The starting design is a 67-residue minibinder: SNLTPEEEHDMLAQEDLLQILSVLEKPRKIVIVFSDPNVGRAFVEKISKLPYKVRVDGDEIEIERLN

Its target is the probable chemoreceptor glutamine deamidase CheD from Nitrospirota: MNIINVGVGDLAASIFPDILKTLLGSCVGVALYSPSDKVGGLIHIMLPKLTNGDMNRAKYANTGIPLLLSTLENGYGVDRSNLIAKIAGGANMFSFKKTAAPVFDIGTNNIAAVRYCLNHLEIPIVEEDVGANYGRRIEFYLESGKISIFGHNKQEVHI

Folding the sequences together gives this model.
């Protein structure tokens, strides 16, 4: 059994009984899971869309979610029609002041981009714990497909 | 396996720093407010090591590119 930390702009794929974990603020954690294979992956999405030639495709929803999907397919032989998704994070950790601040809520934009990408790939989101204004520590158990979520106020939630 | 509250604040501030730097355009001055003041303080520590002009006024953090 391995415990694998998935950092900002990183992804990992594995099989039971491994545990994938991360800490999320306004980034969104996207968990893909095959219940029949007990295979899954976690990606830590930082921003909605690759626009600047950045070589790290895992940072962005539009490039990173397809990359995680192909990692599961090529590395573990997963049939994408068996995948479900669970998502967490996308909190409003900070706000911009002054009328000259053009940036939308990063967390809200990340959530929207993740939903758009998963819908396009026809992967159903079956559970979620997104938004609010606090950090989340998550643990994704590949044995069961369950995610334990620990909020900043020490509340534990399961999805 | 469990992080202290300080370690969690530091890691969250690092995430916020990476996101802010990714969207900050040059030359630019912005003012931000964090929902958690402990994350805000950790963020100030991190960005103060970088080539930005940083001023803290209450809960507002003003950041200006030096170039």
């Amino acid at each position: 059994m391995n415990i694998i930390n998935v950092g900002v702009g990183d992804l990992a794929a594995s099989i039971f009984p491994d545990i994938l974990k991360t800490l999320l603020g306004s980034c969104v954690g996207v968990a893909l899971y095959s219940p029949s294979d007990k295979v899954g992956g976690l990606i830590h999405i930082m921003l909605p869309k690759l626009t600047n030639g950045d070589m790290n495709r895992a940072k962005y929803a539009n490039t990173g979610i397809p990359l995680l999907l192909s990692t599961l397919e090529n590395g573990y032989g997963v049939d994408r029609s068996n995948l479900i998704a669970k998502i967490a994070g996308g909190a409003n950790m900070f706000s911009f002041k002054k009328t000259a601040a053009p940036v939308f809520d990063i967390g809200t934009n990340n959530i929207a981009a993740v939903r758009y990408c998963l819908n396009h790939l026809e992967i159903p989101i079956v559970e979620e714990d997104v938004g609010a204004n606090y950090g989340r520590r998550i643990e994704f158990y590949l044995e069961s497909g369950k995610i334990s979520i620990f909020g900043h106020n020490k509340q534990e939630v399961h999805i | 396996s469990n992080l202290t509250p300080e370690e969690e604040h530091d890691m969250l501030a690092q995430e916020d720093l990476l996101q802010i730097l990714s969207v900050l355009e040059k030359p630019r001055k912005i003012v931000i407010v964090f929902s958690d003041p402990n994350v805000g303080r950790a963020f100030v520590e991190k960005i103060s090591k970088l080539p930005y002009k940083v001023r803290v006024d209450g809960d507002e953090i003003e950041i200006e590119r030096l170039n």

The binder's first helix lies across the target, with its Glu15 and Gln19 at the target's Gly25–Cys27 loop. Its first strand pairs, backbone to backbone, with the target strand that carries Phe94 and Phe96. All structures and outcomes here are predictions, with no measurements behind them. Each trial changes the incumbent, the best binder so far.

## Trial 1

Problem: How does Pro27→Val change affinity for the target?

Solution: It probably raises it. Proline in this binder loop has no steady target contact, whereas valine rests against target Ala101. Binder Val23 also gains contact with target Phe96, so the loop may now allow a closer hydrophobic fit. Val27 is carried forward.

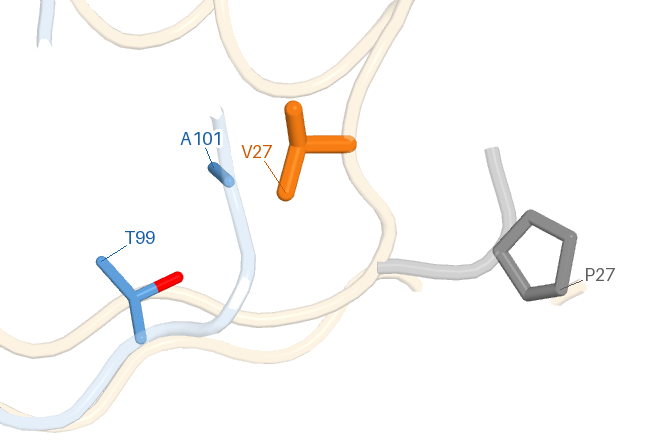
Pro27→Val near target Thr99 and Ala101, with the old binder laid onto the new pose, the old side chain gray, the new orange and target residues blue. In every panel, a dashed line is a polar contact in that particular model; the text follows the consensus of the predictions, so the two can differ.

## Trial 2

Problem: How would binding shift with Glu25→Tyr and Phe34→Leu?

Solution: It would likely weaken greatly, so the incumbent stays. Helix position 25 makes no lasting target contact either way. On the first strand, Leu34 still meets target Phe94, but binder Ser35 loses its packing against target Asn133. New contacts from binder Ile20 and Glu60 do not compensate. Losing an aromatic partner for target Phe94 is a plausible cause, though neither change is tested alone.

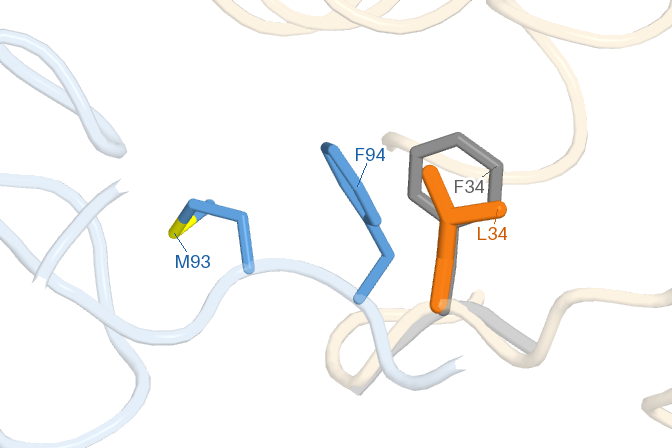
Phe34→Leu beside target Met93 and Phe94.

## Trial 3

Problem: What is the likely effect of Gln19→Leu and Glu25→Phe?

Solution: Likely no real difference, and neither is kept. Leu19 gives up glutamine's hydrogen bonds to target Ser26 and the Met46 backbone, but stays against target Met46 and Ile106 and adds Leu47. Nonpolar contact may offset the lost bonds. Phe25 does not engage the target.

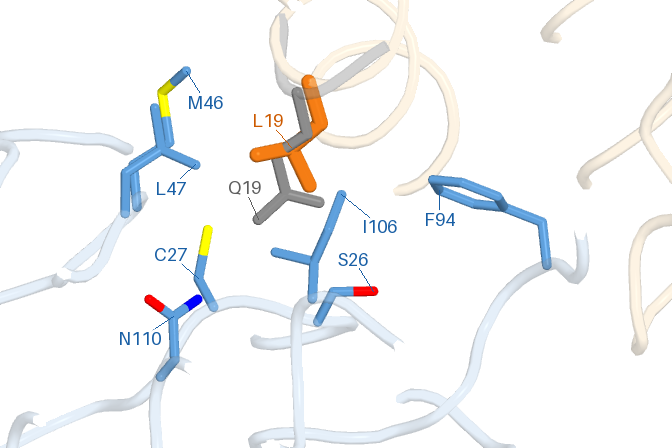
Gln19→Leu among target Ser26, Met46, Leu47 and Ile106.

## Trial 4

Problem: Do Glu8→Pro and Gln19→Glu improve affinity?

Solution: No, predicted affinity drops, and both are discarded. Pro8 still touches target Leu23 but loses the salt bridge to target Arg137, and proline can disturb a helix. Glu19 holds on to target Ser26 and Ile106 but loses Met46, and brings a charge into partly nonpolar surroundings. Either change could be responsible.

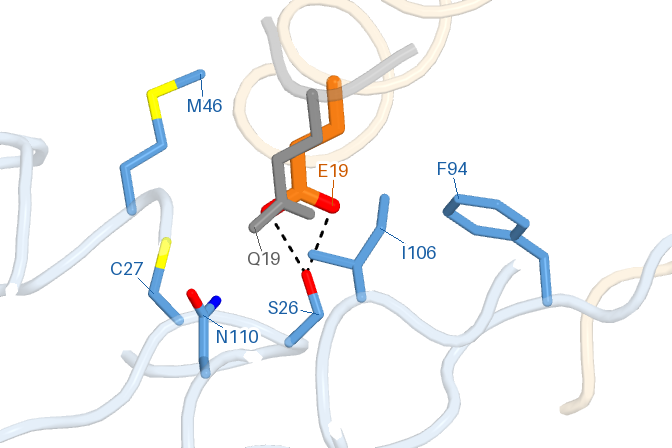
Gln19→Glu among target Ser26, Met46 and Ile106.

## Trial 5

Problem: Do Glu15→Lys and Ile32→Leu compromise binding relative to the incumbent?

Solution: Yes, modelled binding falls sharply, and the incumbent stands. Glu15 hydrogen-bonds to target His44 and the backbone of target Gly25 and Cys27. Lysine loses these bonds and finds the backbone of target Leu23 instead. Since Leu32 preserves the strand's contact with target Phe96, the likelier cause is a positive charge in a site suited to a carboxylate.

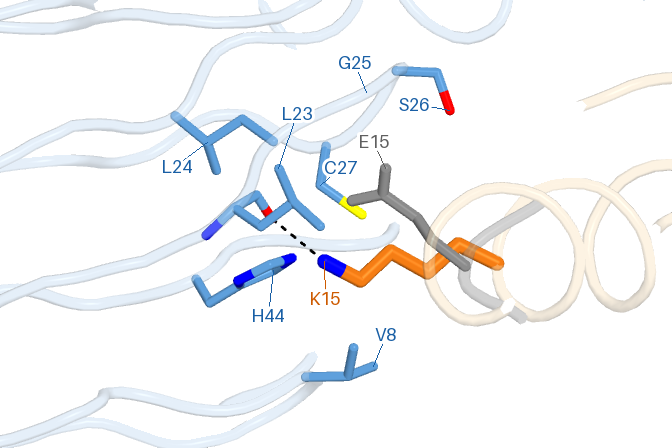
Glu15→Lys among target Leu23, Gly25, Cys27 and His44.

## Trial 6

Problem: How do Val27→Lys and Val31→Thr change affinity?

Solution: They probably leave it about the same, and neither is adopted. Lys27 trades target Ala101 for a glancing contact with Thr99. Thr31 loses target Lys98 but keeps the backbone pairing with Lys97, which may matter more. Binder Glu15 also loses its bond to target Cys27, and binder Leu18 its contact with target Met46, at no evident cost.

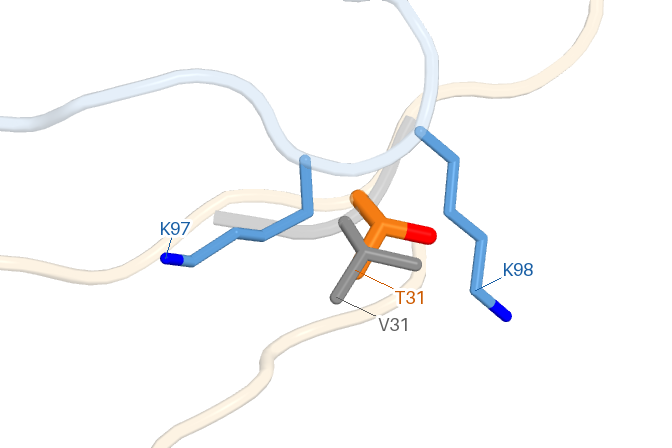
Val31→Thr beside target Lys97 and Lys98.

## Trial 7

Problem: How would binding shift if the binder took on Val31→Phe?

Solution: It would probably not shift, so valine stays. Both residues pair with the backbone of target Lys97 and lie against Lys97 and Lys98. The larger ring apparently gains nothing from these flexible lysines.

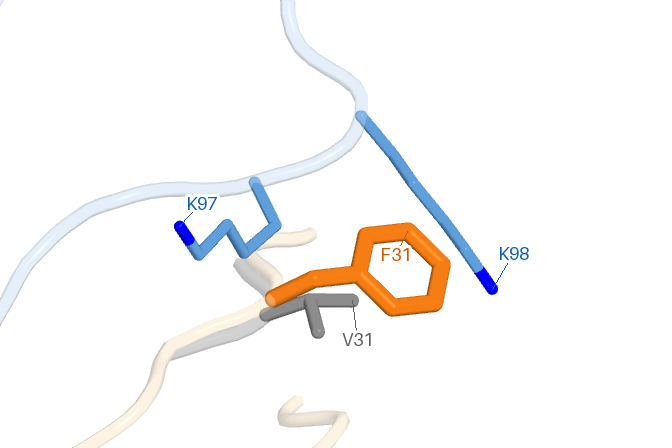
Val31→Phe beside target Lys97 and Lys98.

## Trial 8

Problem: What is the likely effect of Leu3→Glu and Val33→Ala?

Solution: Likely little, and the incumbent remains. In the binder's opening loop, where leucine has no steady partner, Glu3 only grazes target Lys21 and Arg137. Ala33 retains valine's backbone bond to target Ser95 and contact with Lys97, suggesting that this strand position works mainly through its backbone.

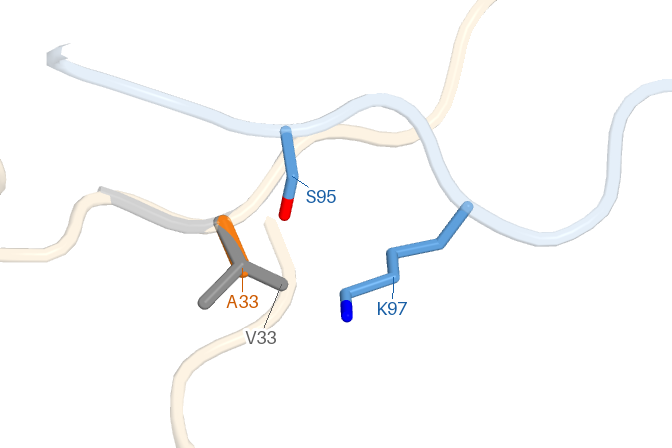
Val33→Ala beside target Ser95 and Lys97.

## Trial 9

Problem: Does Glu60→Gln improve affinity?

Solution: No, predicted affinity is steady, and glutamate is retained. On the binder's third strand, a salt bridge to target Lys98 gives way to a faint contact with Lys97. That bridge seems to contribute little, as is common when water competes for the charges.

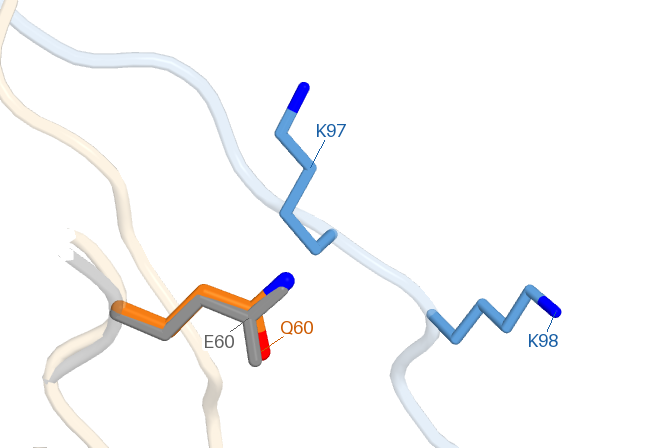
Glu60→Gln near target Lys97 and Lys98.

## Trial 10

Problem: Do Ser22→Phe and Ile32→Val compromise binding relative to the incumbent?

Solution: No, they are a predicted improvement, and both are carried forward. On the helix, Ser22 hardly reaches target Leu47, while phenylalanine settles against it. The smaller Val32 maintains contact with target Phe96. Covering the exposed leucine may explain the gain, but the two changes are not separated.

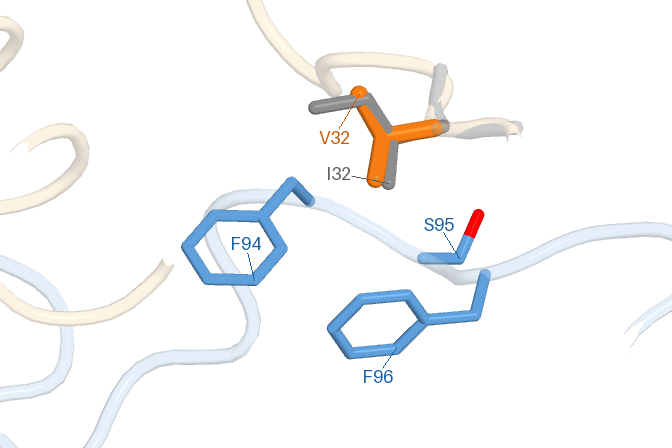
Ile32→Val beside target Phe94, Ser95 and Phe96.

## Trial 11

Problem: How do Asp10→Ser and Phe22→Val change affinity?

Solution: They probably leave it unchanged, and neither is kept. Helix position 10 has no stable target contact in either form. Val22 still meets target Leu47, suggesting that a nonpolar side chain can serve here without a ring.

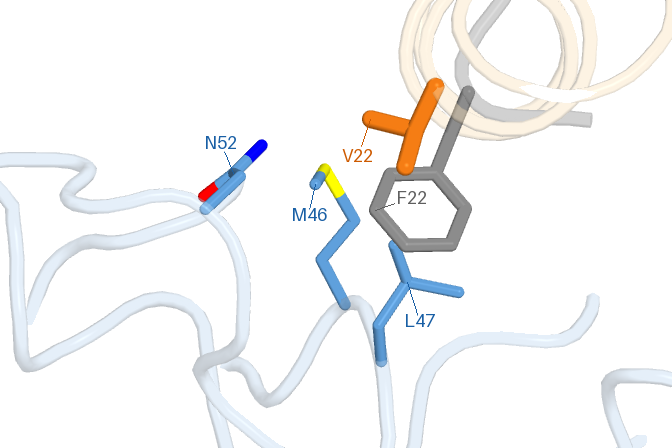
Phe22→Val near target Met46, Leu47 and Asn52.

## Trial 12

Problem: How would binding shift with Val23→Ala and Val31→Thr?

Solution: It would likely weaken, so both valines stay. On the helix, Ala23 loses target Phe96 and touches Phe104 instead, while binder Val32 picks up target Phe94. Thr31 preserves the contacts with target Lys97 and appears tolerated in trial 6, so suspicion falls on the reduced cover of target Phe96.

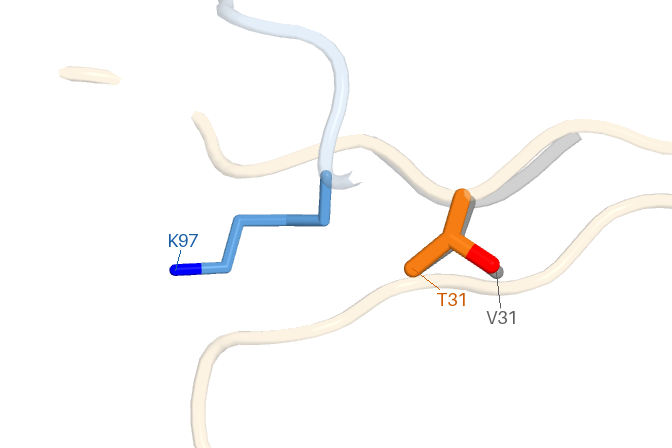
Val31→Thr beside target Lys97.

## Trial 13

Problem: What is the likely effect of Asp16→Ser and Asp57→Glu?

Solution: Likely a gain in binding, and both join the incumbent. The contacts do not explain it: helix position 16 meets target Phe94 either way, position 57 on the second strand has no steady partner, and binder Gln19 loses its bond to target Ser26. Removing a negative charge beside an aromatic ring may help, though that change is not isolated.

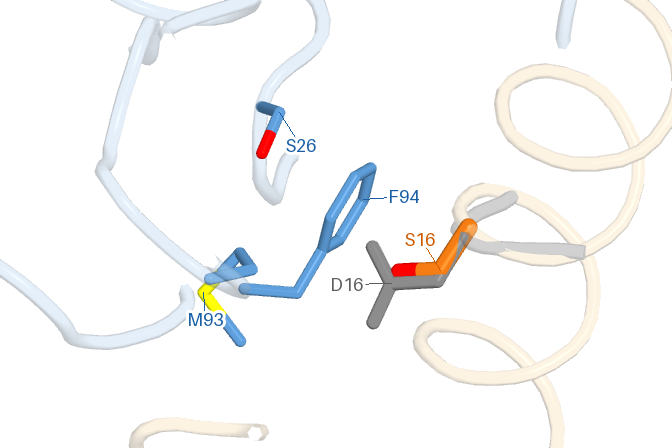
Asp16→Ser near target Ser26, Met93 and Phe94.

## Trial 14

Problem: Does Lys26→Ala improve affinity?

Solution: No, affinity is expected to hold steady, and lysine remains. Neither side chain at this end of the helix makes lasting contact with the target, so there is presumably little to gain or lose.

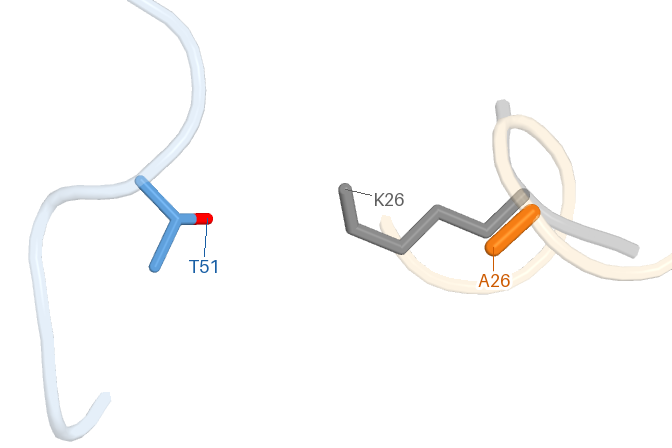
Lys26→Ala near target Thr51.

## Trial 15

Problem: Does Met11→Arg compromise binding relative to the incumbent?

Solution: No, it is predicted to match the incumbent, which stays. Arginine lies against target Leu23 as methionine does, probably using the nonpolar stem of its side chain. Binder Asn2 loses a hydrogen bond to target Arg137 without apparent penalty.

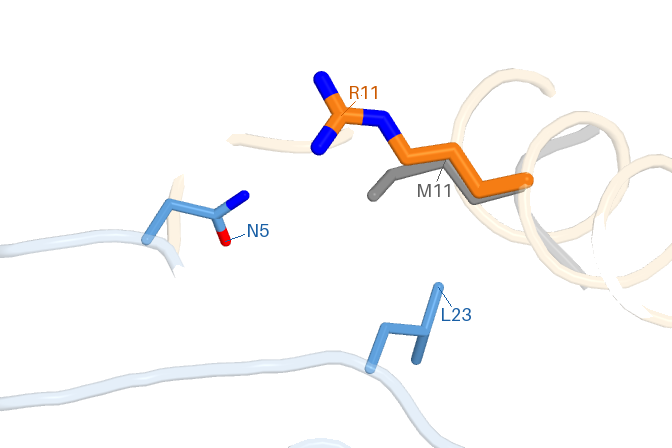
Met11→Arg near target Asn5 and Leu23.

## Trial 16

Problem: How does Glu15→Asp change affinity?

Solution: It probably lowers it, so glutamate is retained. Aspartate still bonds to target His44 and touches Cys27, but loses the backbone bonds to target Gly25, Ser26 and Cys27 and the packing against Val8 and Gly25. Binder Asn2 again loses target Arg137. With the charge preserved and the side chain one carbon shorter, reach appears to matter.

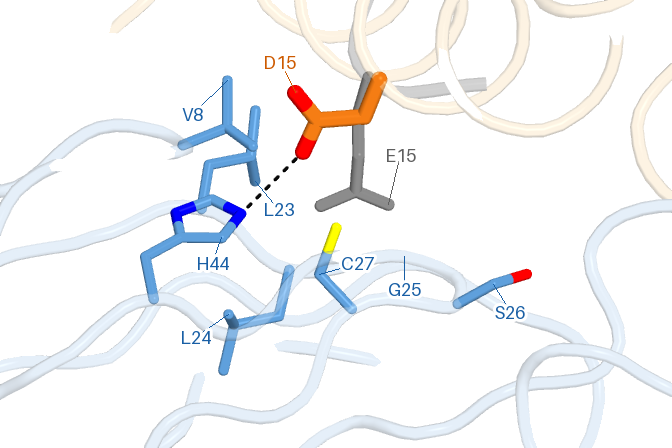
Glu15→Asp among target Val8, Gly25, Ser26, Cys27 and His44.

## What the target wants

The best design overall is: SNLTPEEEHDMLAQESLLQILFVLEKVRKIVVVFSDPNVGRAFVEKISKLPYKVRVEGDEIEIERLN

It carries Pro27→Val, Ser22→Phe, Ile32→Val, Asp16→Ser and Asp57→Glu. Its interface is modelled with confidence, and it is predicted to bind far better than the starting design.

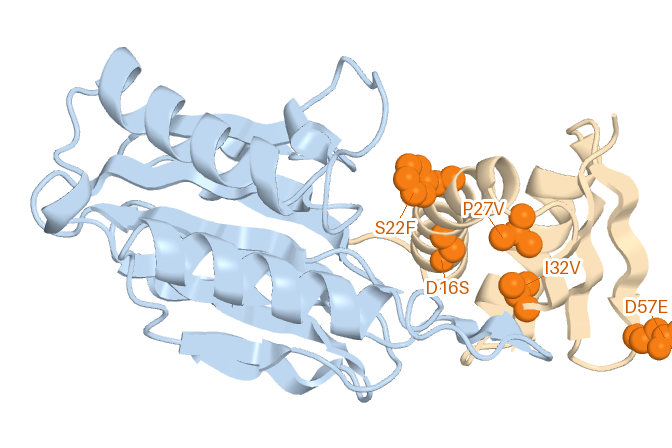
The final complex, with the target pale blue, the binder pale orange and side chains that differ from the start as orange spheres.

The predictions favor glutamate at binder position 15, long enough to reach both target His44 and the Gly25–Cys27 backbone. They also favor hydrophobic cover: binder Phe34 against target Phe94, binder Val23 and Val32 against target Phe96, and a nonpolar residue at binder position 22 against target Leu47. A small, neutral residue seems to suit binder position 16, although these packing preferences rest on paired changes. Valine is favored over proline at binder position 27.

Binder positions 31 and 33 pair through their backbones and accept varied side chains. The changes to avoid appear to be shortening binder Glu15 or reversing its charge, trimming binder Phe34 or Val23, and combining proline at binder position 8 with glutamate at 19.